Target sequence, a cellulose-binding domain-containing protein from Micromonospora: MRLIPSRRAALFAAITATTLVAGTLTAVTAAAAATGCRVDYRITNQWGGGFGADITITNLGDPVNGWTLTWSYTAGQQVAQAWNATVSQSGAQVTARDAGHNARIDTNGTANFGFNGSWNDRSNPVPDSFALNGTTCTGTANPTTSPPPST

Starting sequence of the minibinder: GDEDEEDESEGELSKEQMKAMMKIFNKAAQLIQAKAKAKGKMSNVNRLARLLQRAMAEIKSPKEFEKYAKKVIKMV

Predicted starting complex, target first:
Amino acid sequence: MRLIPSRRAALFAAITATTLVAGTLTAVTAAAAATGCRVDYRITNQWGGGFGADITITNLGDPVNGWTLTWSYTAGQQVAQAWNATVSQSGAQVTARDAGHNARIDTNGTANFGFNGSWNDRSNPVPDSFALNGTTCTGTANPTTSPPPST
Amino acid sequence: GDEDEEDESEGELSKEQMKAMMKIFNKAAQLIQAKAKAKGKMSNVNRLARLLQRAMAEIKSPKEFEKYAKKVIKMV
């Protein structure tokens, strides 16, 4: 009975046919790609030593209930007074947390907050990236001081 | 004396005005949030803060800005 070559071939084929995992991984990969966020960082006003900013978070992933937005400044900017968020800072690292009433962001929903901060009168670059609940976002804001149109 | 330029005296007038307007803004933002929380109207805070940010770009007098900020606080 020549089952030995057939069994080894069938066993390897059956084990390598754990393509079930590959199909499952494909579905999981697509879901993971949908978990992003985008941040619109807008400088609303800038003067000697100070600036105002308006931040809009767009959640591209599953709904969140409670958010933390983090970013790093590259030019010594400091956050001073914020609204619609509680902001803390350690060196270059900034952490903004929801204010409770805006803690929920549905898929494709937004949350908005703002702050005034300080800068060195030389450079006030937009942060390179933002993370929402530890997930890096894809969007960046305009670095200019153009105000949005009135509503 | 190569650093005795009067940059600070000229900048102090504009710098002092902007510093004063920043103080007014920060206090107004705190009051808006406190009042909105008490009234259950926290959804209005962003709109009102944006009104203040726009006004800060347009109004160059701390006294005029303070008058406007008081009006915005009443809108809560």

All structures here were computed, and each reported effect rests on a model's assessment of the predicted interface rather than on measurement.

## Candidate 1: R50E

R50E ranked about the same as the starting design, which remained the running best. Arg50, on the binder's second helix, had formed a salt bridge with target Asp54. Glutamate reversed the charge and gave no reliable pose, so why it was tolerated was unclear.

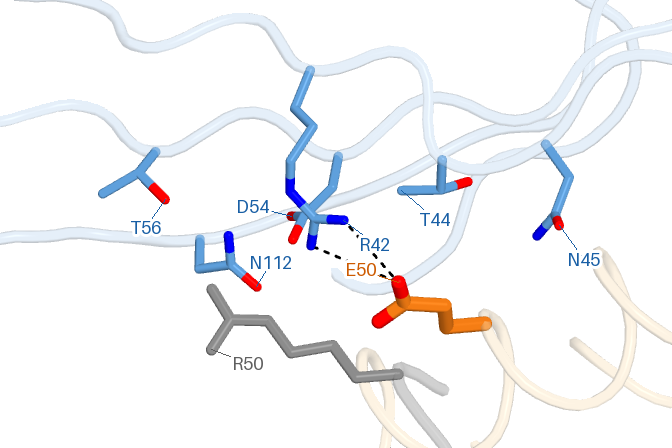
R50E near target Arg42, Asp54 and Thr56, with the old side chain in gray, the new one in orange and target residues in blue. These views use one predicted model apiece and draw its polar contacts as dashes; the text counts only contacts that most of the models share.

## Candidate 2: M22Q

M22Q was predicted to be harmless but brought no gain, and was not kept. On the binder's first helix, Met22 had packed against target Trp47 and Asn116, whereas the more polar glutamine only grazed Trp47. That packing appeared dispensable at this stage.

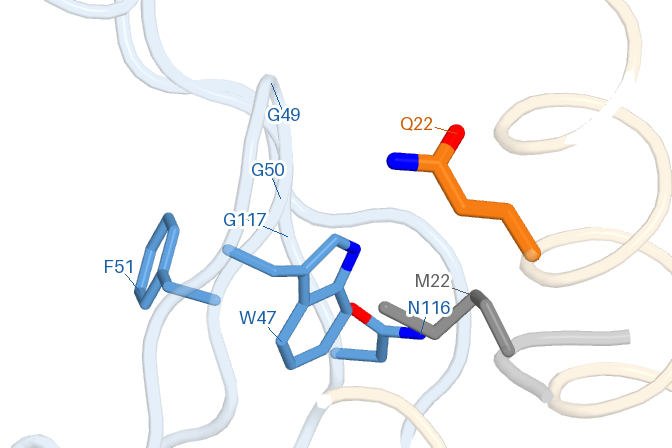
M22Q with target Trp47, Phe51 and Asn116.

## Candidate 3: M56Q

With M56Q, the modelled interaction got weaker. Met56, on the binder's second helix, had rested on target Trp47 and hydrogen-bonded through its backbone to target Asn45. The new pose was uncertain, but a polar amide plausibly covered the indole ring less well than methionine.

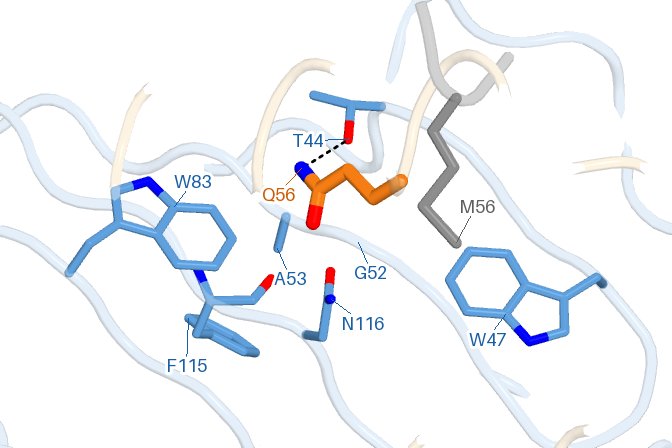
M56Q with target Thr44, Trp47 and Trp83.

## Candidate 4: Q33N

Q33N ranked worse than the running best. From the first helix, binder Gln33 had lain against target Trp83 and hydrogen-bonded to the backbone of target Asn84. Asparagine, one methylene shorter, may have lacked the reach for both, although no dependable pose was available to confirm this.

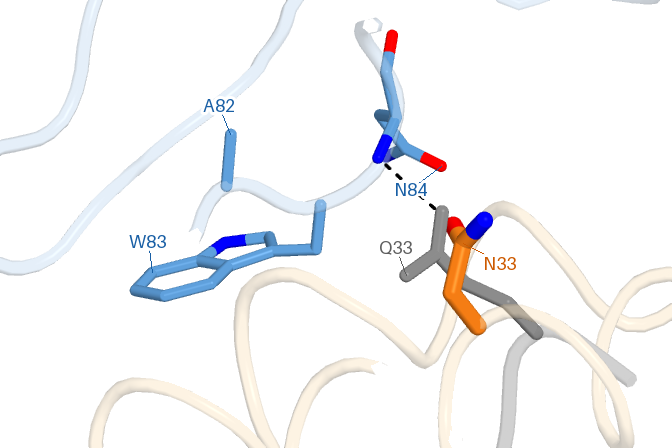
Q33N with target Ala82, Trp83 and Asn84.

## Candidate 5: V45S

V45S was predicted to bind worse. Val45, on the binder's second helix, had packed against Asn84 in a target loop. The candidate could not be placed with confidence, but the smaller, polar serine probably offered less packing surface.

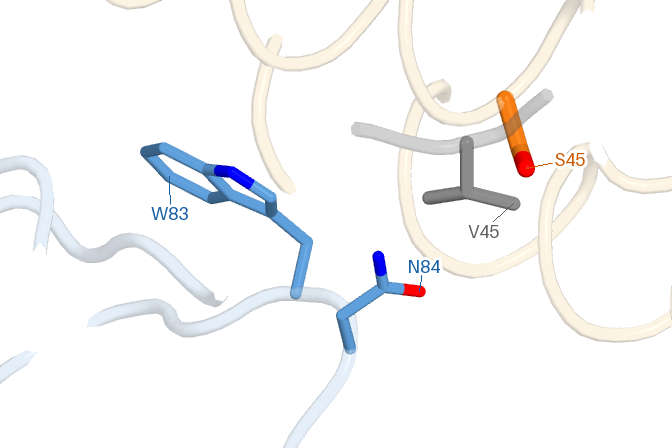
V45S laid onto the earlier design's pose, with target Trp83 and Asn84.

## Candidate 6: M42I

M42I left the ranking essentially unchanged and was not carried forward. Met42, on the binder's second helix, had met the target's loop residue His101 through packing and a backbone hydrogen bond. Isoleucine is also nonpolar and might have served similarly, but its pose was too uncertain to tell.

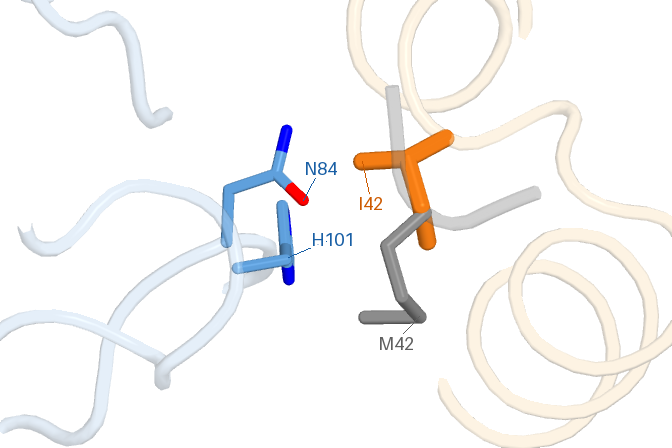
M42I with target Asn84 and His101.

## Candidate 7: Q53Y

Q53Y was predicted to be harmful. Binder Gln53, on the second helix, had packed against target Thr44 and Trp83 and hydrogen-bonded to the backbone of target Ala53. No trustworthy pose emerged for tyrosine, whose rigid ring may have been too bulky for a site suited to a slender amide.

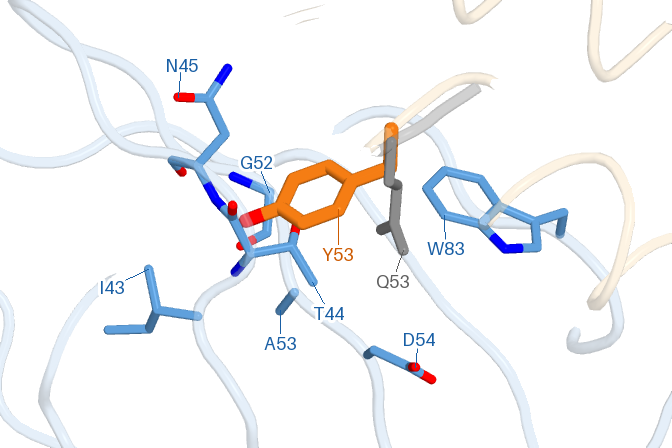
Q53Y laid onto the earlier design's pose, with target Thr44, Ala53 and Trp83.

## Candidate 8: V45F

The V45F candidate ranked worse. It replaced the binder valine lying against target Asn84 with a large aromatic ring, and its placement was unresolved. Since serine had also fared worse, the position seemed to favor a compact nonpolar side chain.

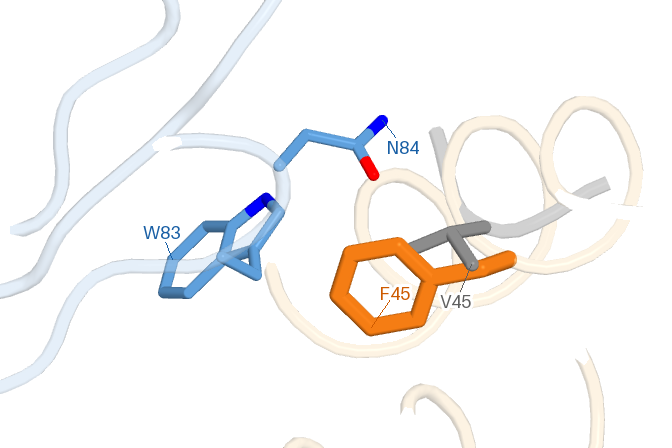
V45F laid onto the earlier design's pose, with target Trp83 and Asn84.

## Candidate 9: N46S

N46S was predicted to bind better and became the running best. On the binder's second helix, Asn46 had packed against and hydrogen-bonded to target Asn112. Serine kept a hydrogen bond to Asn112 and added one to target Asn84. Its small hydroxyl group probably fitted more readily between the two amides.

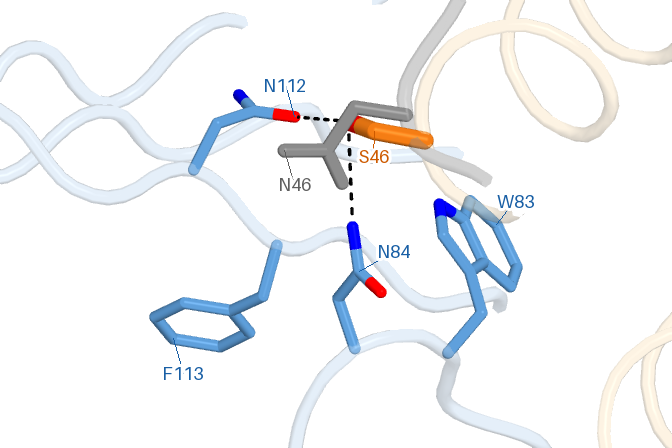
N46S with target Trp83, Asn84 and Asn112.

## Candidate 10: M18Y

With M18Y, the modelled interaction got much stronger, and the mutation joined N46S in the running best. Both methionine and tyrosine packed against target Trp47 from the binder's first helix, but a flat aromatic ring likely matched the indole surface better than a flexible chain. The gain came despite the loss of a hydrogen bond between binder Arg50 and target Asn112.

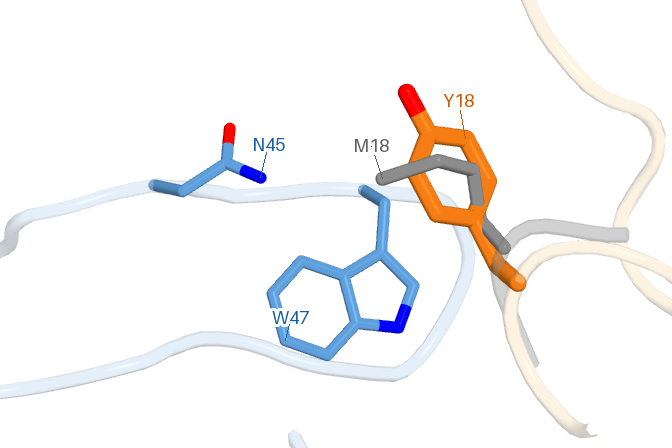
M18Y with target Asn45 and Trp47.

## Candidate 11: M56F and A57M

Together, M56F and A57M ranked far worse than the running best. Both second-helix positions kept their partners, with binder Phe56 on target Trp47 and binder Met57 on target Asn45, so the contacts did not explain the drop. The added bulk may have fitted poorly, but neither mutation could be singled out.

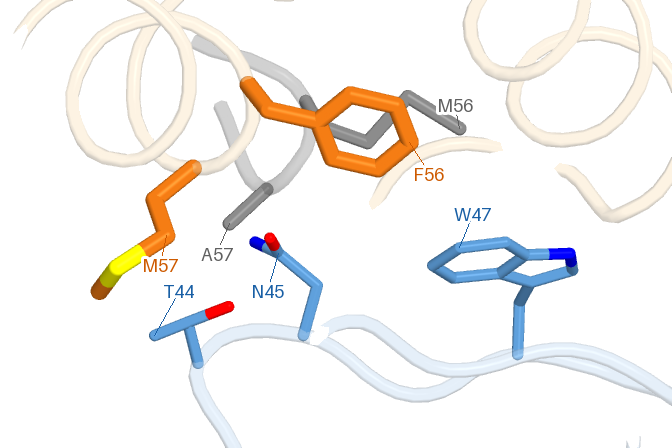
M56F and A57M with target Thr44, Asn45 and Trp47.

## Candidate 12: F25H and R50N

The combination of F25H and R50N was predicted to bind much worse. On the binder's first helix, histidine kept Phe25's contact with target Trp83 and added packing and a hydrogen bond to target Asn116. Binder Asn50 replaced the salt bridge to target Asp54 with a hydrogen bond, and removed a positive charge from near target Arg42.

Elsewhere, some contacts formed, but binder Lys15 lost its salt bridge to target Asp121, and binder Gln53 its bond to the backbone of target Ala53. The earlier tolerance of R50E hinted that the more polar ring at position 25 was costly, but that result came from a different background and did not separate the two mutations.

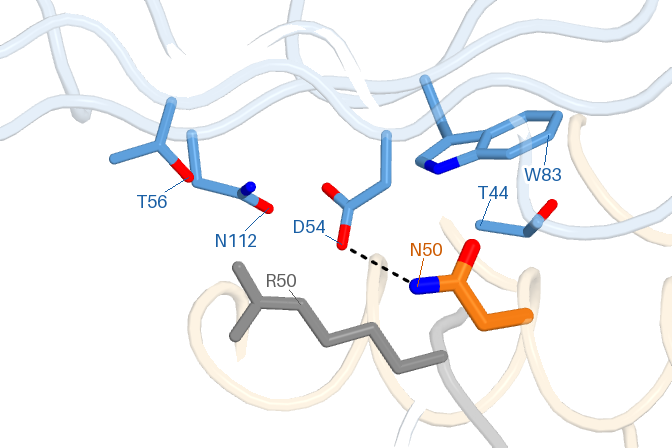
R50N with target Asp54, Thr56 and Asn112.

## Candidate 13: A29L

A29L was predicted to be very harmful. Ala29, on the binder's first helix, had only brushed target Trp83, while leucine packed against both Trp83 and Gln81. However, binder Gln30 lost its hydrogen bond and packing with target Gln81, and binder Gln33 lost its bond to the backbone of target Asn84. The larger side chain seemed to crowd out its neighbours' interactions.

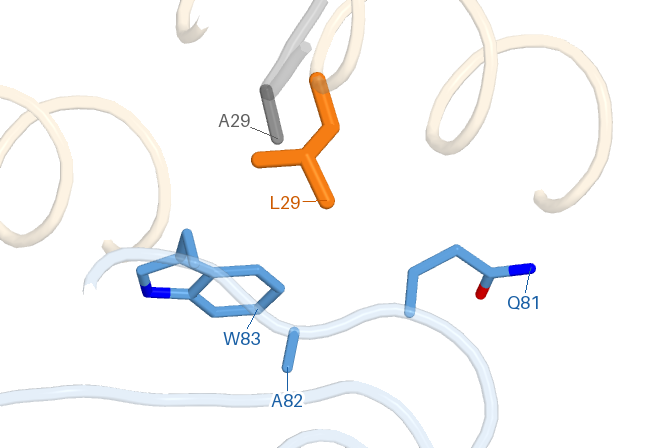
A29L with target Gln81, Ala82 and Trp83.

## Candidate 14: Q30N

Q30N ranked far below the running best. Binder Gln30, on the first helix, had packed against target Gln81 and hydrogen-bonded to it. The shorter asparagine may have fallen short of this partner, and it is also less favorable in helices. Without a reliable pose, the cause remained open.

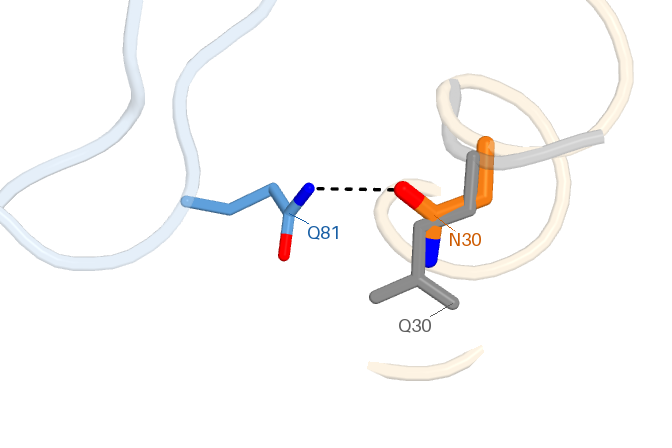
Q30N with target Gln81.

## Candidate 15: M22L and A49M

M22L and A49M together were predicted to bind much better, and both entered the running best. Binder Leu22 kept methionine's contacts with target Trp47 and Asn116. On the second helix, binder Met49 packed against target Trp83 as alanine had, probably covering more of the ring. Neither mutation was tried alone, so the gain belonged to the pair.

Binder Arg50 also gained a hydrogen bond to target Thr56. Meanwhile, the binder lost the Lys15 salt bridge to target Asp121 and the hydrogen bonds from Asn26 to target Asn116 and from Gln30 to target Gln81, suggesting that none was essential.

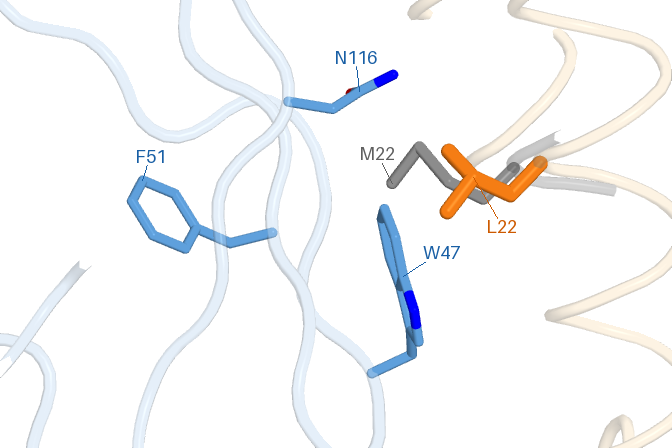
M22L with target Trp47, Phe51 and Asn116.

## Candidate 16: K63R

K63R made no appreciable difference to the ranking and was not retained. The position lay on the binder's third helix, where neither lysine nor arginine made lasting contact with the target, and the exchange preserved the positive charge.

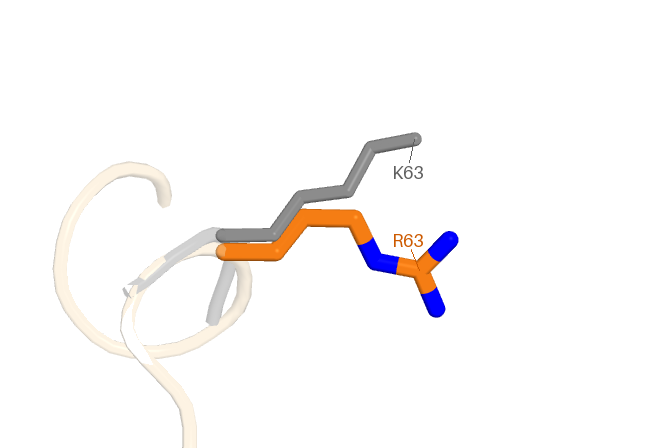
K63R, with no target residue close enough to be drawn.

## Candidate 17: M49L

The modelled interaction got much weaker with M49L. Binder Met49 had packed against target Trp83, and leucine yielded no dependable pose. As both residues are nonpolar, shape was the likelier cause: methionine's unbranched chain may have adapted to the indole where branched leucine could not.

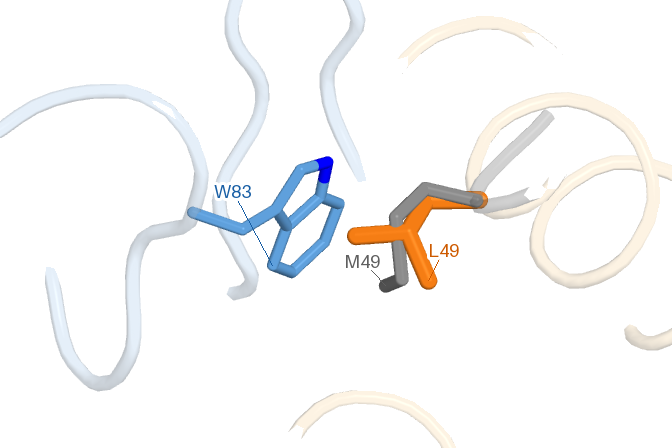
M49L with target Trp83.

## Candidate 18: F25L

F25L was predicted to bind far worse. Binder Phe25 had rested on target Trp83, but leucine met target Trp47 and Asn116 instead, and the pose shifted. Despite new contacts, including binder Val45 against target Trp83, both Val45 and Ser46 lost their interactions with target Asn84. The phenyl ring had probably helped hold the binder in position.

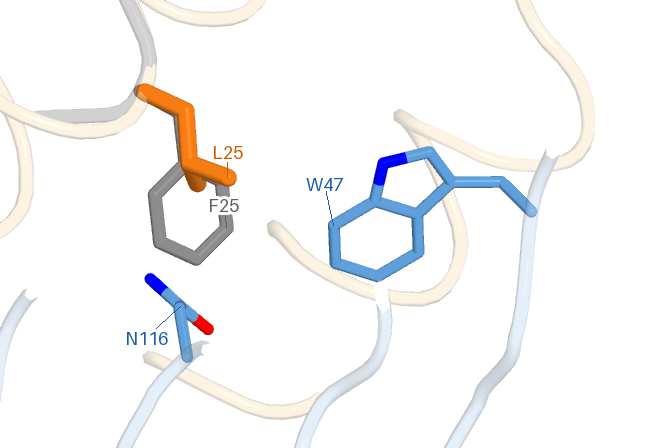
F25L with target Trp47 and Asn116, the old binder laid onto the new pose.

## Candidate 19: N26Q

N26Q ranked much worse. On the first helix, binder Asn26 had packed against and hydrogen-bonded to target Gln81, which the longer glutamine scarcely reached. The pose shifted, and although new contacts appeared, binder Tyr18 left target Trp47 and binder Phe25 left target Trp83. One extra methylene apparently misaligned the helix with both tryptophans.

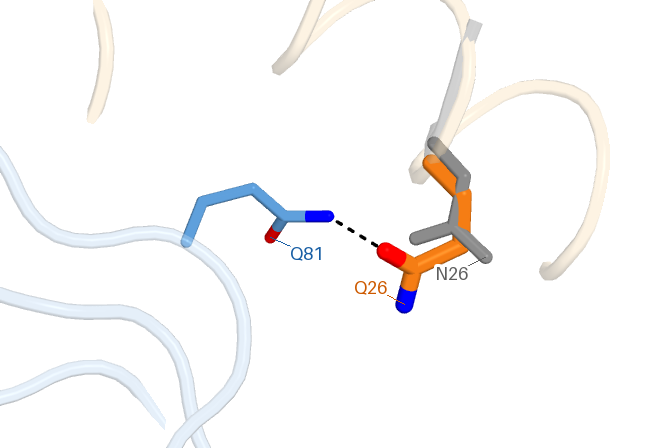
N26Q with target Gln81, the old binder laid onto the new pose.

## What the predictions favored

The best design overall was candidate 15, carrying M18Y, M22L, N46S and A49M. It ranked far better than the starting design, and its interface was predicted with confidence.

Final sequence: GDEDEEDESEGELSKEQYKAMLKIFNKAAQLIQAKAKAKGKMSNVSRLMRLLQRAMAEIKSPKEFEKYAKKVIKMV

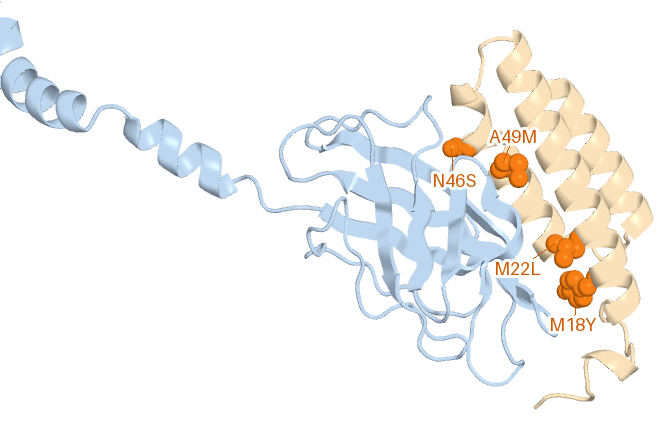
The final complex, with the target in pale blue, the binder in pale orange and side chains that differ from the start as orange spheres.

The predictions favored close, largely nonpolar coverage of two tryptophans on the target's strands. Target Trp47 was covered by binder Tyr18, Leu22 and Met56, with an aromatic ring preferred at 18 and methionine over glutamine at 56. Target Trp83 was covered by binder Phe25, Gln33, Met49 and Gln53. There, leucine was a poor substitute for either the ring at 25 or the flexible chain at 49.

Around these patches, the predictions favored side chains of the right length. On the binder, these were asparagine at 26 for target Gln81, glutamine at 30 and 33, compact valine at 45 for target Asn84, serine at 46 to bridge target Asn84 and Asn112, and glutamine at 53 for target Thr44 and the Ala53 backbone. Binder positions 42 and 63 tolerated conservative changes, and the need for Arg50's salt bridge to target Asp54 was not established.

The predictions disfavored added bulk at binder positions 29, 45 and 53, or at 56 and 57 together, as well as exchanges between asparagine and glutamine at 26, 30 and 33.